Substitutions in a minibinder against Nodulation protein N

The target is Nodulation protein N from Rhizobium leguminosarum bv. viciae.

Target sequence: MHELSLADVPSRIGQELGKSEWITVDQTTIDLFADATHDHQFIHVHPERAAVESPFGGTIAHGFLTLSLLSAMNFSGMPKIREQTMGLNYGLDRVRFMSPVKTGSRVRGRFVLSECQFRGASMLVTTYEVTVEIENENRPALTANWITIIQFDPNDRPKGI

Starting binder sequence: SEEKLKQYEKAMARLQELAAERQDGNPKERERIQKEMFKIMKEAMKDGLPTDDLMELFYNAVTAQ

Modelled complex:
Amino acid sequence: MHELSLADVPSRIGQELGKSEWITVDQTTIDLFADATHDHQFIHVHPERAAVESPFGGTIAHGFLTLSLLSAMNFSGMPKIREQTMGLNYGLDRVRFMSPVKTGSRVRGRFVLSECQFRGASMLVTTYEVTVEIENENRPALTANWITIIQFDPNDRPKGI
Amino acid sequence: SEEKLKQYEKAMARLQELAAERQDGNPKERERIQKEMFKIMKEAMKDGLPTDDLMELFYNAVTAQ
């Protein structure tokens, strides 16, 4: 929730910059995602069958649904960069889906700045090591290396960087 | 314990075999294989085996298309 100046971002490499609010993943959201992505496997969309047949005890979120929440987690958990005019979701280098997110669970993202590099006059390329936690569970839902771009006015570019 | 370690290694090896077999199966074979994987995972959980790596393998395998 803090502000951070553009010039100070490099000094934060290796540090956790943010931790999101908890997000509840409910069956309604899972059903909407299933419709949007055409993945209606019963482990996602058939609560009674999943409870009886699967080892999960009920339905679970799609791994990609959980990954898609990174944007919301970034908005709620990351500091504002004072000079930022725009942010871009640039890519992902490595995603591991590690644990199922049971319906009704809460998840949150933790963001460690692992790398940043100024590019040209107006961009800072940032890489985050992201861990998506599941409330009351030791093993995360997923980990990812998430690459974003912070755009800023060239006149705000820190000197000597 | 040593006995649980042996059970764990058996479950891991069997889940790995089934995951590979499931990818190549027709729809009926995939359903049969998935039921066997469910059974193995349920037994591992009931028996108190270390489930972190087993669950990761299992979860990735059964959610794959």
């Amino acid at each position: 929730m803090h502000e951070l100046s553009l010039a100070d971002v490099p000094s934060r490499i290796g540090q956790e910059l943010g931790k999101s609010e908890w997000i509840t993943v409910d069956q309604t959201t899972i059903d909407l995602f299933a419709d949007a992505t055409h993945d209606h496997q019963f482990i996602h969309v058939h609560p009674e069958r999943a409870a009886v047949e699967s080892p999960f005890g009920g339905t679970i979120a799609h791994g990609f649904l959980t990954l898609s929440l990174l944007s919301a987690m970034n908005f709620s958990g990351m500091p504002k960069i004072r000079e930022q005019t725009m942010g871009l979701n640039y890519g992902l280098d490595r995603v591991r889906f590690m644990s199922p997110v049971k319906t009704g669970s809460r998840v949150r993202g933790r963001f460690v700045l692992s790398e940043c590099q100024f590019r040209g006059a107006s961009m800072l390329v940032t890489t985050y090591e992201v861990t998506v936690e599941i409330e009351n569970e030791n093993r995360p839902a997923l980990t990812a290396n998430w690459i974003t771009i912070i755009q800023f006015d060239p006149n705000d570019r820190p000197k000597g960087i | 314990s040593e006995e649980k370690l042996k059970q764990y290694e058996k479950a891991m090896a069997r889940l790995q075999e089934l995951a590979a077999e499931r990818q190549d199966g027709n729809p009926k074979e995939r359903e049969r294989i998935q039921k066997e994987m469910f059974k193995i995972m349920k037994e591992a959980m009931k028996d108190g085996l270390p489930t972190d790596d087993l669950m990761e393998l299992f979860y990735n395998a059964v959610t794959a298309q």

Every structure and binding outcome here is computed by a predictive model rather than measured.

1. In the binder's third helix, F58 rests on target P55 and F56, while Y59 lies against target I60 and F97 through P100. What happens when F58T and Y59V remove both rings? Prediction: the design scores slightly above the start and becomes the template, the best design so far, on which further substitutions are made. T58 has no stable partner, V59 touches target F56 and P100, and binder F38 shifts onto target I43 and F56. This repacking may offset the lost contacts, but neither substitution can be credited alone.

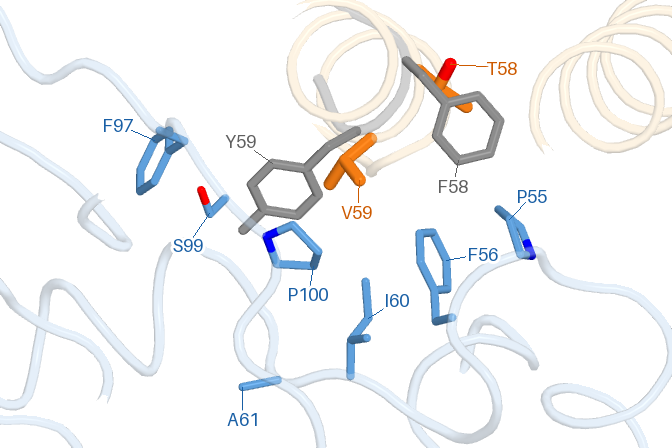
F58T and Y59V near target P55, F56 and P100, with old side chains in gray, new ones in orange and target residues in blue. Throughout, dashed lines are the polar contacts of just the one model drawn; only those that persist from model to model count as bonds in the text.

2. Binder K4, E43 and A61, one in each helix, make no lasting contact with the target. Do K4D, E43K and A61M matter? Prediction: together they impair binding, and the template stays. Binder K42 and N60 lose hydrogen bonds to the backbone of target E53 and F97, respectively, which suggests an indirect effect on how the helices sit.

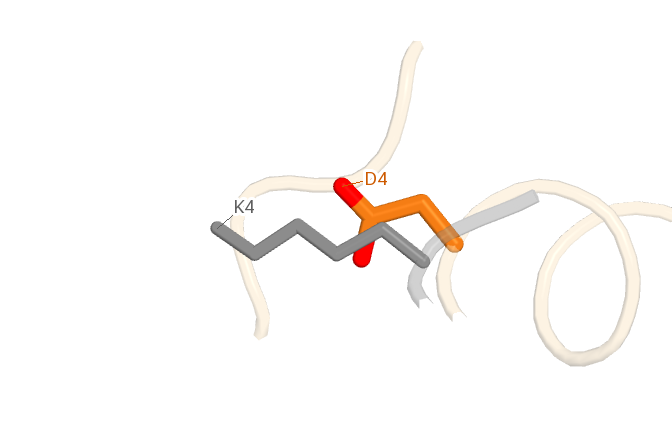
K4D, with no target residue close enough to draw.

3. V62, late in the binder's third helix, only grazes target Q41 and I43. What does the longer, polar side chain of V62Q do? Prediction: the design scores below the template and is dropped. Q62 packs against target I43 and its backbone hydrogen-bonds to target Q41, but binder M45 leaves target P55. A compact, nonpolar residue may fit here more easily.

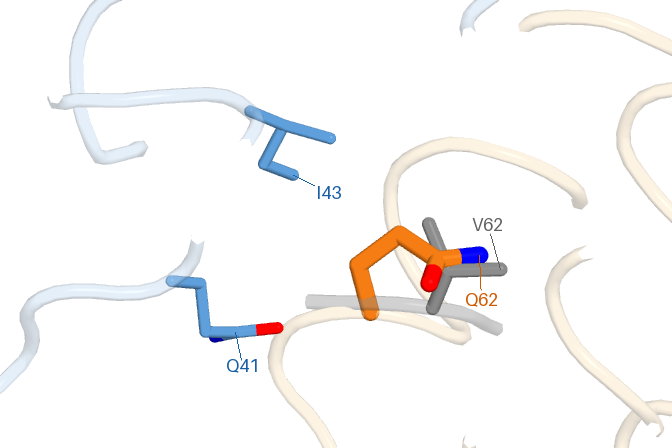
V62Q beside target Q41 and I43.

4. In the binder's second helix, Q34 brushes target F42, and F38 sits against target I43, S54, P55 and F56. How do the bulkier Q34F and F38W fare? Prediction: a large loss of binding, so neither is kept. The binder cannot be placed reliably, leaving its new contacts unknown. Crowding is plausible, though either substitution could be responsible.

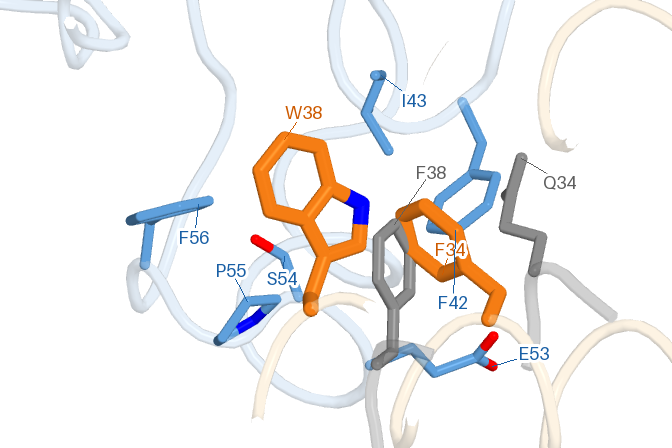
Q34F and F38W with target F42, I43 and E53 through F56.

5. Binder V59 touches target F56 and P100. What follows when V59Y restores the ring while T58 stays? Prediction: a gain in binding, making this the new template. Y59 again spans target I60 and F97 through P100, a surface that a broad ring probably covers better than valine can. Binder M55 also reaches target P55, and binder Q34 and the V62 backbone hydrogen-bond to target Q41.

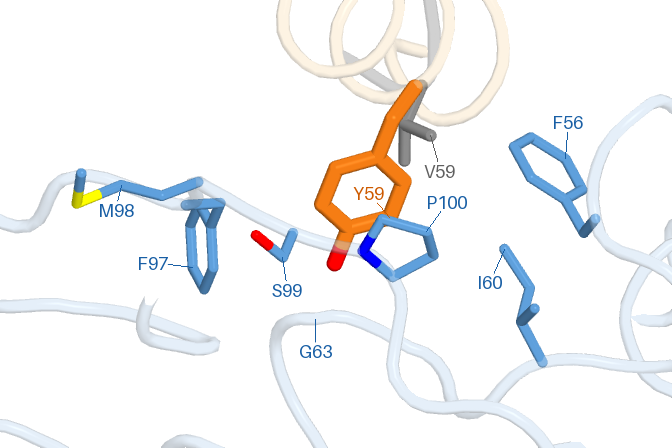
V59Y among target F56, I60 and F97 through P100.

6. D24, in the binder's first helix, has no regular partner on the target. Does reversing its charge with D24K register? Prediction: binding is essentially unchanged, and the template stands. K24 finds no partner either, which probably explains the indifference, although the salt bridge from binder E31 to target R49 disappears.

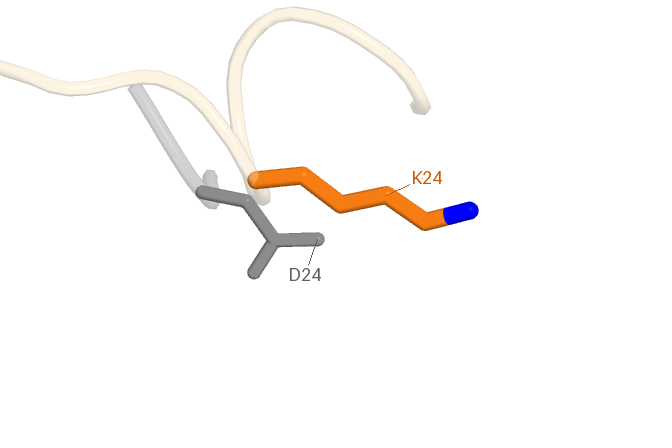
D24K, with no target residue within drawing range.

7. Binder Q34 hydrogen-bonds to target Q41, M45 in the second helix rests on target P55, and T63 in the binder's tail skims target I43 and H44. What comes of Q34V, M45F and T63H? Prediction: the design scores far below the template and is set aside. V34 loses the hydrogen bond, F45 stays on target P55, and H63 meets target H62. Polar links from binder E31, K42 and V62 also break, perhaps because the added bulk shifts the binder.

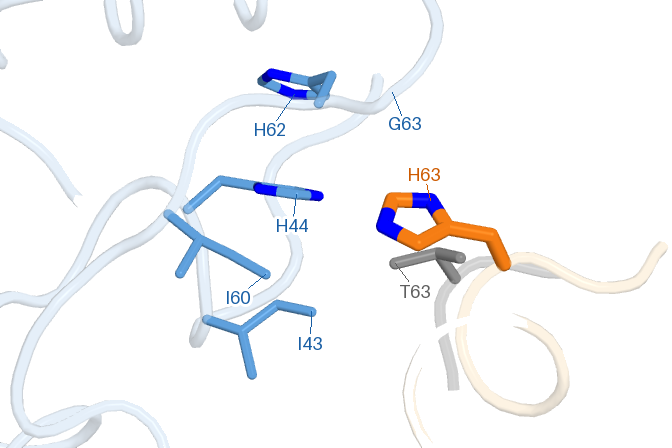
T63H near target I43, H44 and H62.

8. Binder R30 in the second helix, T58 in the third and A64 in the tail all lack persistent target contacts. What about R30K, T58V and A64N? Prediction: they boost binding, and all three enter the template. K30 remains free, V58 lightly touches target P55, and N64 brushes target D39, Q41 and F64. Next door, binder Q65 forms backbone-to-backbone hydrogen bonds with target G63 and F64. This anchoring of the tail may explain the gain, though which substitution brings it about is unresolved.

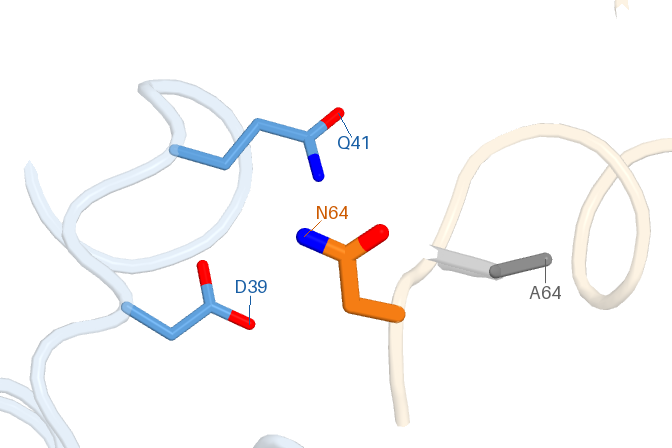
A64N beside target D39 and Q41.

9. Binder N64 makes only glancing contact with target D39, Q41 and F64. How does the hydrophobic N64I compare? Prediction: it scores level with the template and is not adopted. I64 has no firm contact and binder Q65 lets go of target G63, while binder Q34 regains its bond to target Q41. These changes may roughly cancel.

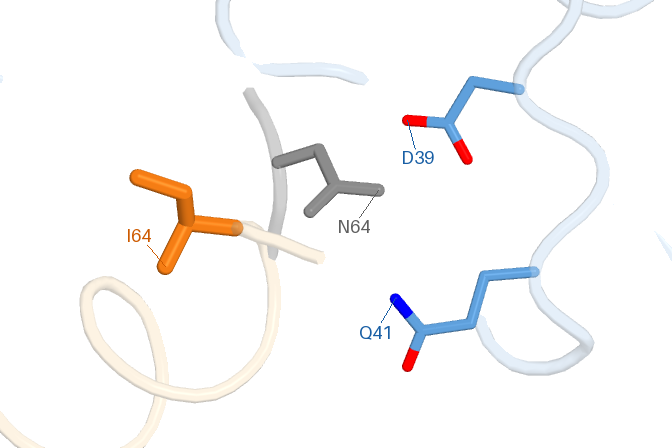
N64I beside target D39 and Q41.

10. Binder Q34 sits at the fringe of target Q41 and F42. What does Q34M, similar in length but nonpolar, change? Prediction: no appreciable gain or loss, so Q34 stays. M34 settles against target F42, but a contact at this edge apparently adds little.

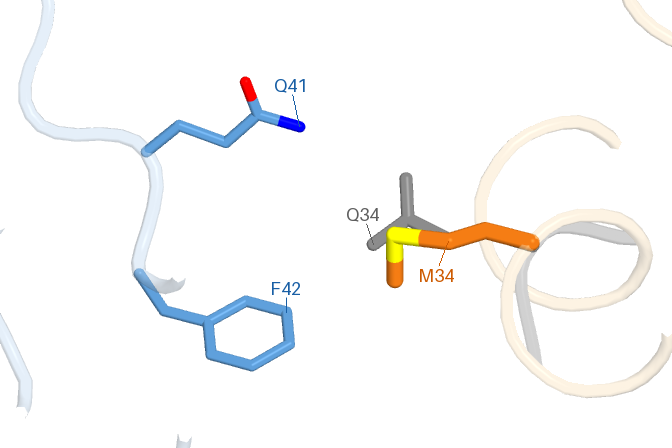
Q34M next to target Q41 and F42.

11. Binder K42 hydrogen-bonds to the backbone of target V52 and E53, binder D53 forms a salt bridge with target R139, and binder Q65 holds target G63, F64 and F97. Where do K42L, D53E and Q65I lead? Prediction: they sharply diminish binding and are discarded. L42 lies against target S54 and P55, but its side chain cannot donate hydrogen bonds, and E53 and I65 of the binder both disengage. Losing several polar anchors at once is the likely cause.

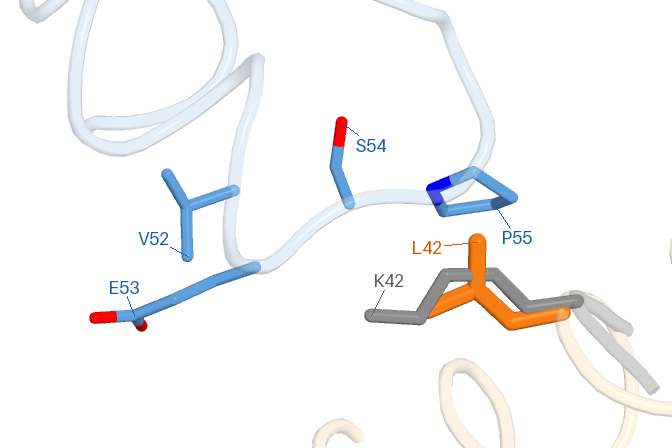
K42L alongside target V52 through P55.

12. Binder E31 pairs with target R49, binder E43 has no partner, and binder N64 grazes target D39, Q41 and F64. What is the effect of E31K, E43K and N64F? Prediction: binding holds about steady, and the template is retained. None of the new residues engages the target consistently. The salt bridge to R49 seems dispensable, or else new hydrogen bonds from binder Q34 and Q65 to target Q41 and D39 compensate.

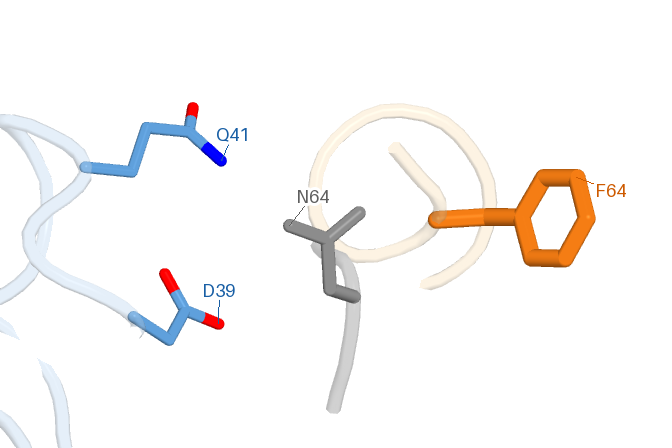
N64F near target D39 and Q41.

13. Binder Y59 covers target I60 and F97 through P100. What does Y59V do on its own? Prediction: it impairs binding, so Y59 remains. V59 reaches target F97, S99 and P100 but misses I60 and M98. This agrees with design 5 and suggests that the slight gain in design 1 comes despite the valine.

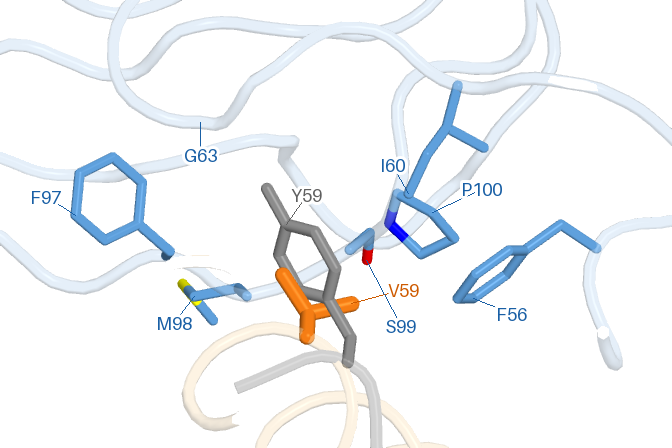
Y59V among target I60 and F97 through P100.

14. Binder V62 hydrogen-bonds to target Q41 through its backbone. How does V62H, which brings a polar ring, perform? Prediction: it scores far below the template and is not kept. The backbone bond survives, but binder F38 loses target F56, and binder E31 and K42 lose their links to target R49 and E53. As with glutamine, a larger polar side chain here may unsettle the second helix's contacts.

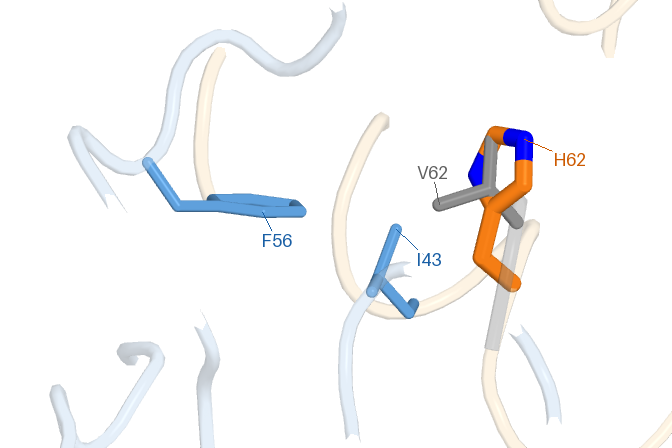
V62H with target I43 and F56.

15. Binder K42 bonds to target V52 and E53, binder V62 to target Q41, and binder Q65 to target G63 and F64. What results from K42V, V62N and Q65M? Prediction: a large loss of binding, leaving the template in place. V42 keeps only the packing against target P55, N62 scarcely reaches target Q41 and I43, and M65 comes free. The missing hydrogen bonds probably matter, though the three effects cannot be separated.

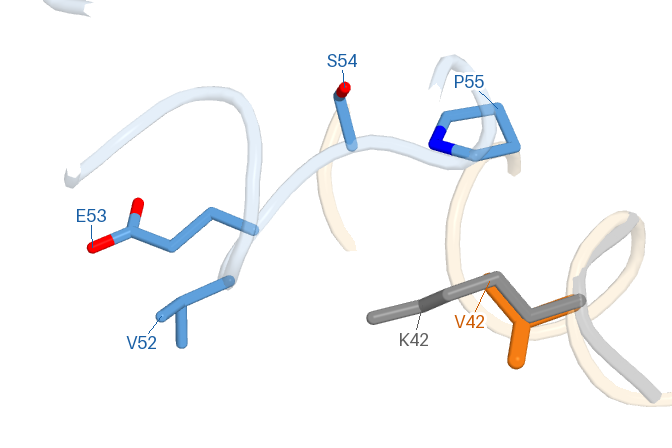
K42V alongside target V52 through P55.

16. E56, in the binder's third helix, leans on target M98 and forms a salt bridge with target R139. What if E56L removes the charge? Prediction: binding is diminished, and E56 is retained. L56 still meets target M98 but cannot pair with the arginine, so the charge appears to be what counts.

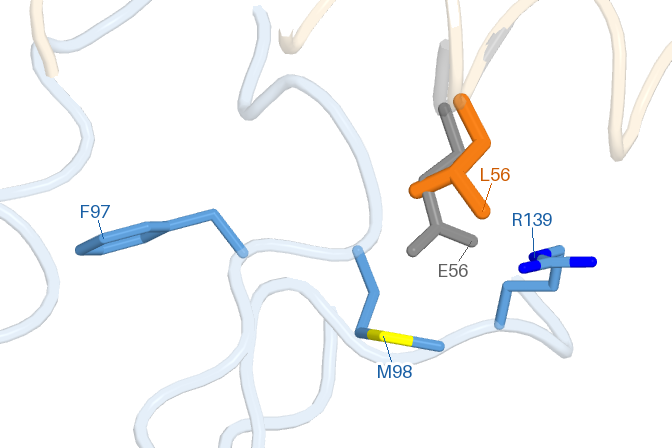
E56L near target F97, M98 and R139.

17. M55, also in the binder's third helix, nestles among target P55, F56 and P100. How does this hydrophobic patch receive M55W? Prediction: the substitution strongly impairs binding and is dropped. W55 touches the same residues, but binder F38 and M45 lose target F56 and P55, respectively. The rigid ring probably displaces neighbors that a flexible methionine accommodates.

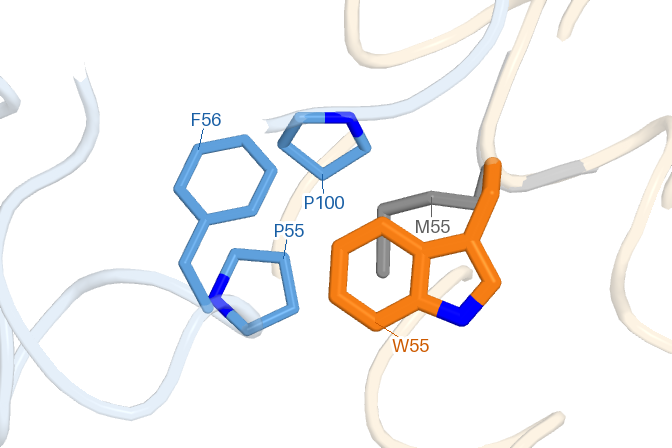
M55W among target P55, F56 and P100.

18. Binder M45 rests on target P55, while binder N64 skims target D39, Q41 and F64. What do M45I and N64I do together? Prediction: a slight loss of binding, so neither is carried forward. I45 hardly reaches P55, I64 has no stable contact, and binder Q65 trades its backbone bonds for a hydrogen bond to target D39. Since N64I alone is neutral, the shorter reach of I45 is the likelier cause.

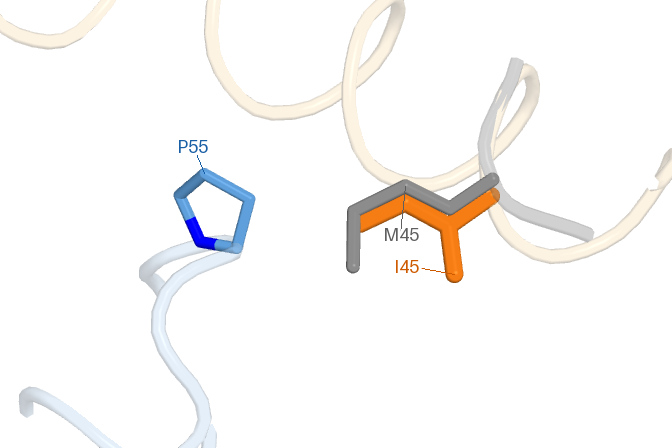
M45I beside target P55.

19. Q65, the binder's last residue, bonds backbone to backbone with target G63 and F64 and packs against both, as well as target F97. What does the aromatic Q65F do here? Prediction: it scores far below the template and is rejected. F65 touches only target F64, the backbone bonds are gone, and binder F38 slips off target I43 and F56. The ring may keep the tail from seating, since even backbone bonds depend on the side chain fitting.

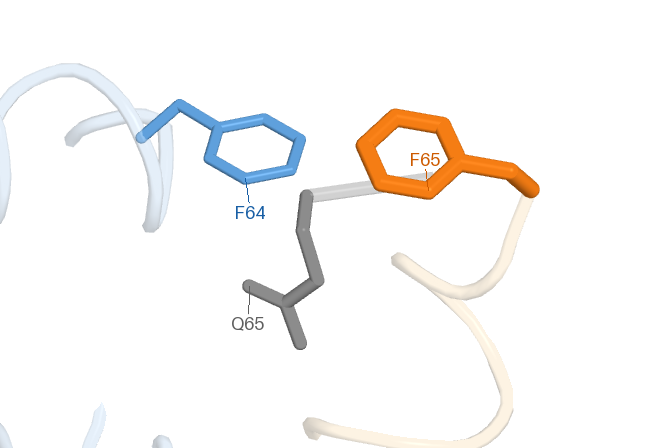
Q65F near target F64, with the old binder laid onto the new pose.

The best overall is design 8, which is predicted to improve binding greatly over the start. It differs by R30K, F58V and A64N, with Y59 restored.

Final binder sequence: SEEKLKQYEKAMARLQELAAERQDGNPKEKERIQKEMFKIMKEAMKDGLPTDDLMELVYNAVTNQ

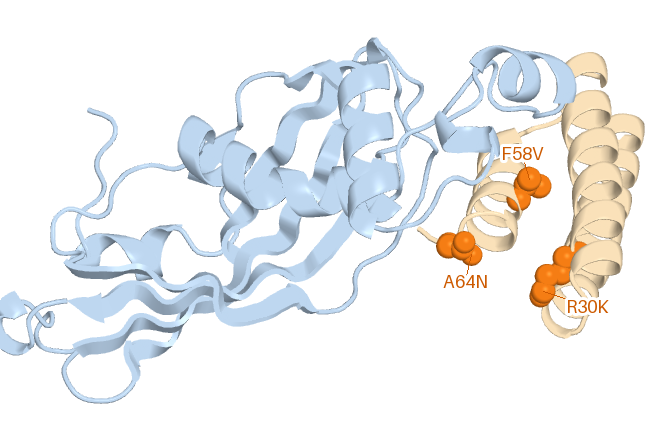
The whole final complex, with the target in pale blue, the binder in pale orange and side chains that differ from the start as orange spheres.

What, then, does this target want? The predictions favor a closely fitted hydrophobic center: binder F38 against target I43 and S54 through F56, flexible binder methionines M41, M45 and M55 around target P55, and the ring of binder Y59 across target I60 and F97 through P100. Valine suits binder position 62, and position 58 does not need a ring.

Around that center, they favor polar anchors: binder K42 on the backbone of target V52 and E53, the binder acids D53 and E56 at target R139, binder N60 on the backbone of target F97, and binder Q65 on target G63 and F64. Of these anchors, only E56 and Q65 are tested singly.

The predictions argue against tryptophan at binder position 55, larger polar residues at 62, hydrophobic replacements for the anchors, and added bulk at 34 and 38 together. Binder positions 24, 31 and 64 appear tolerant of the substitutions tried.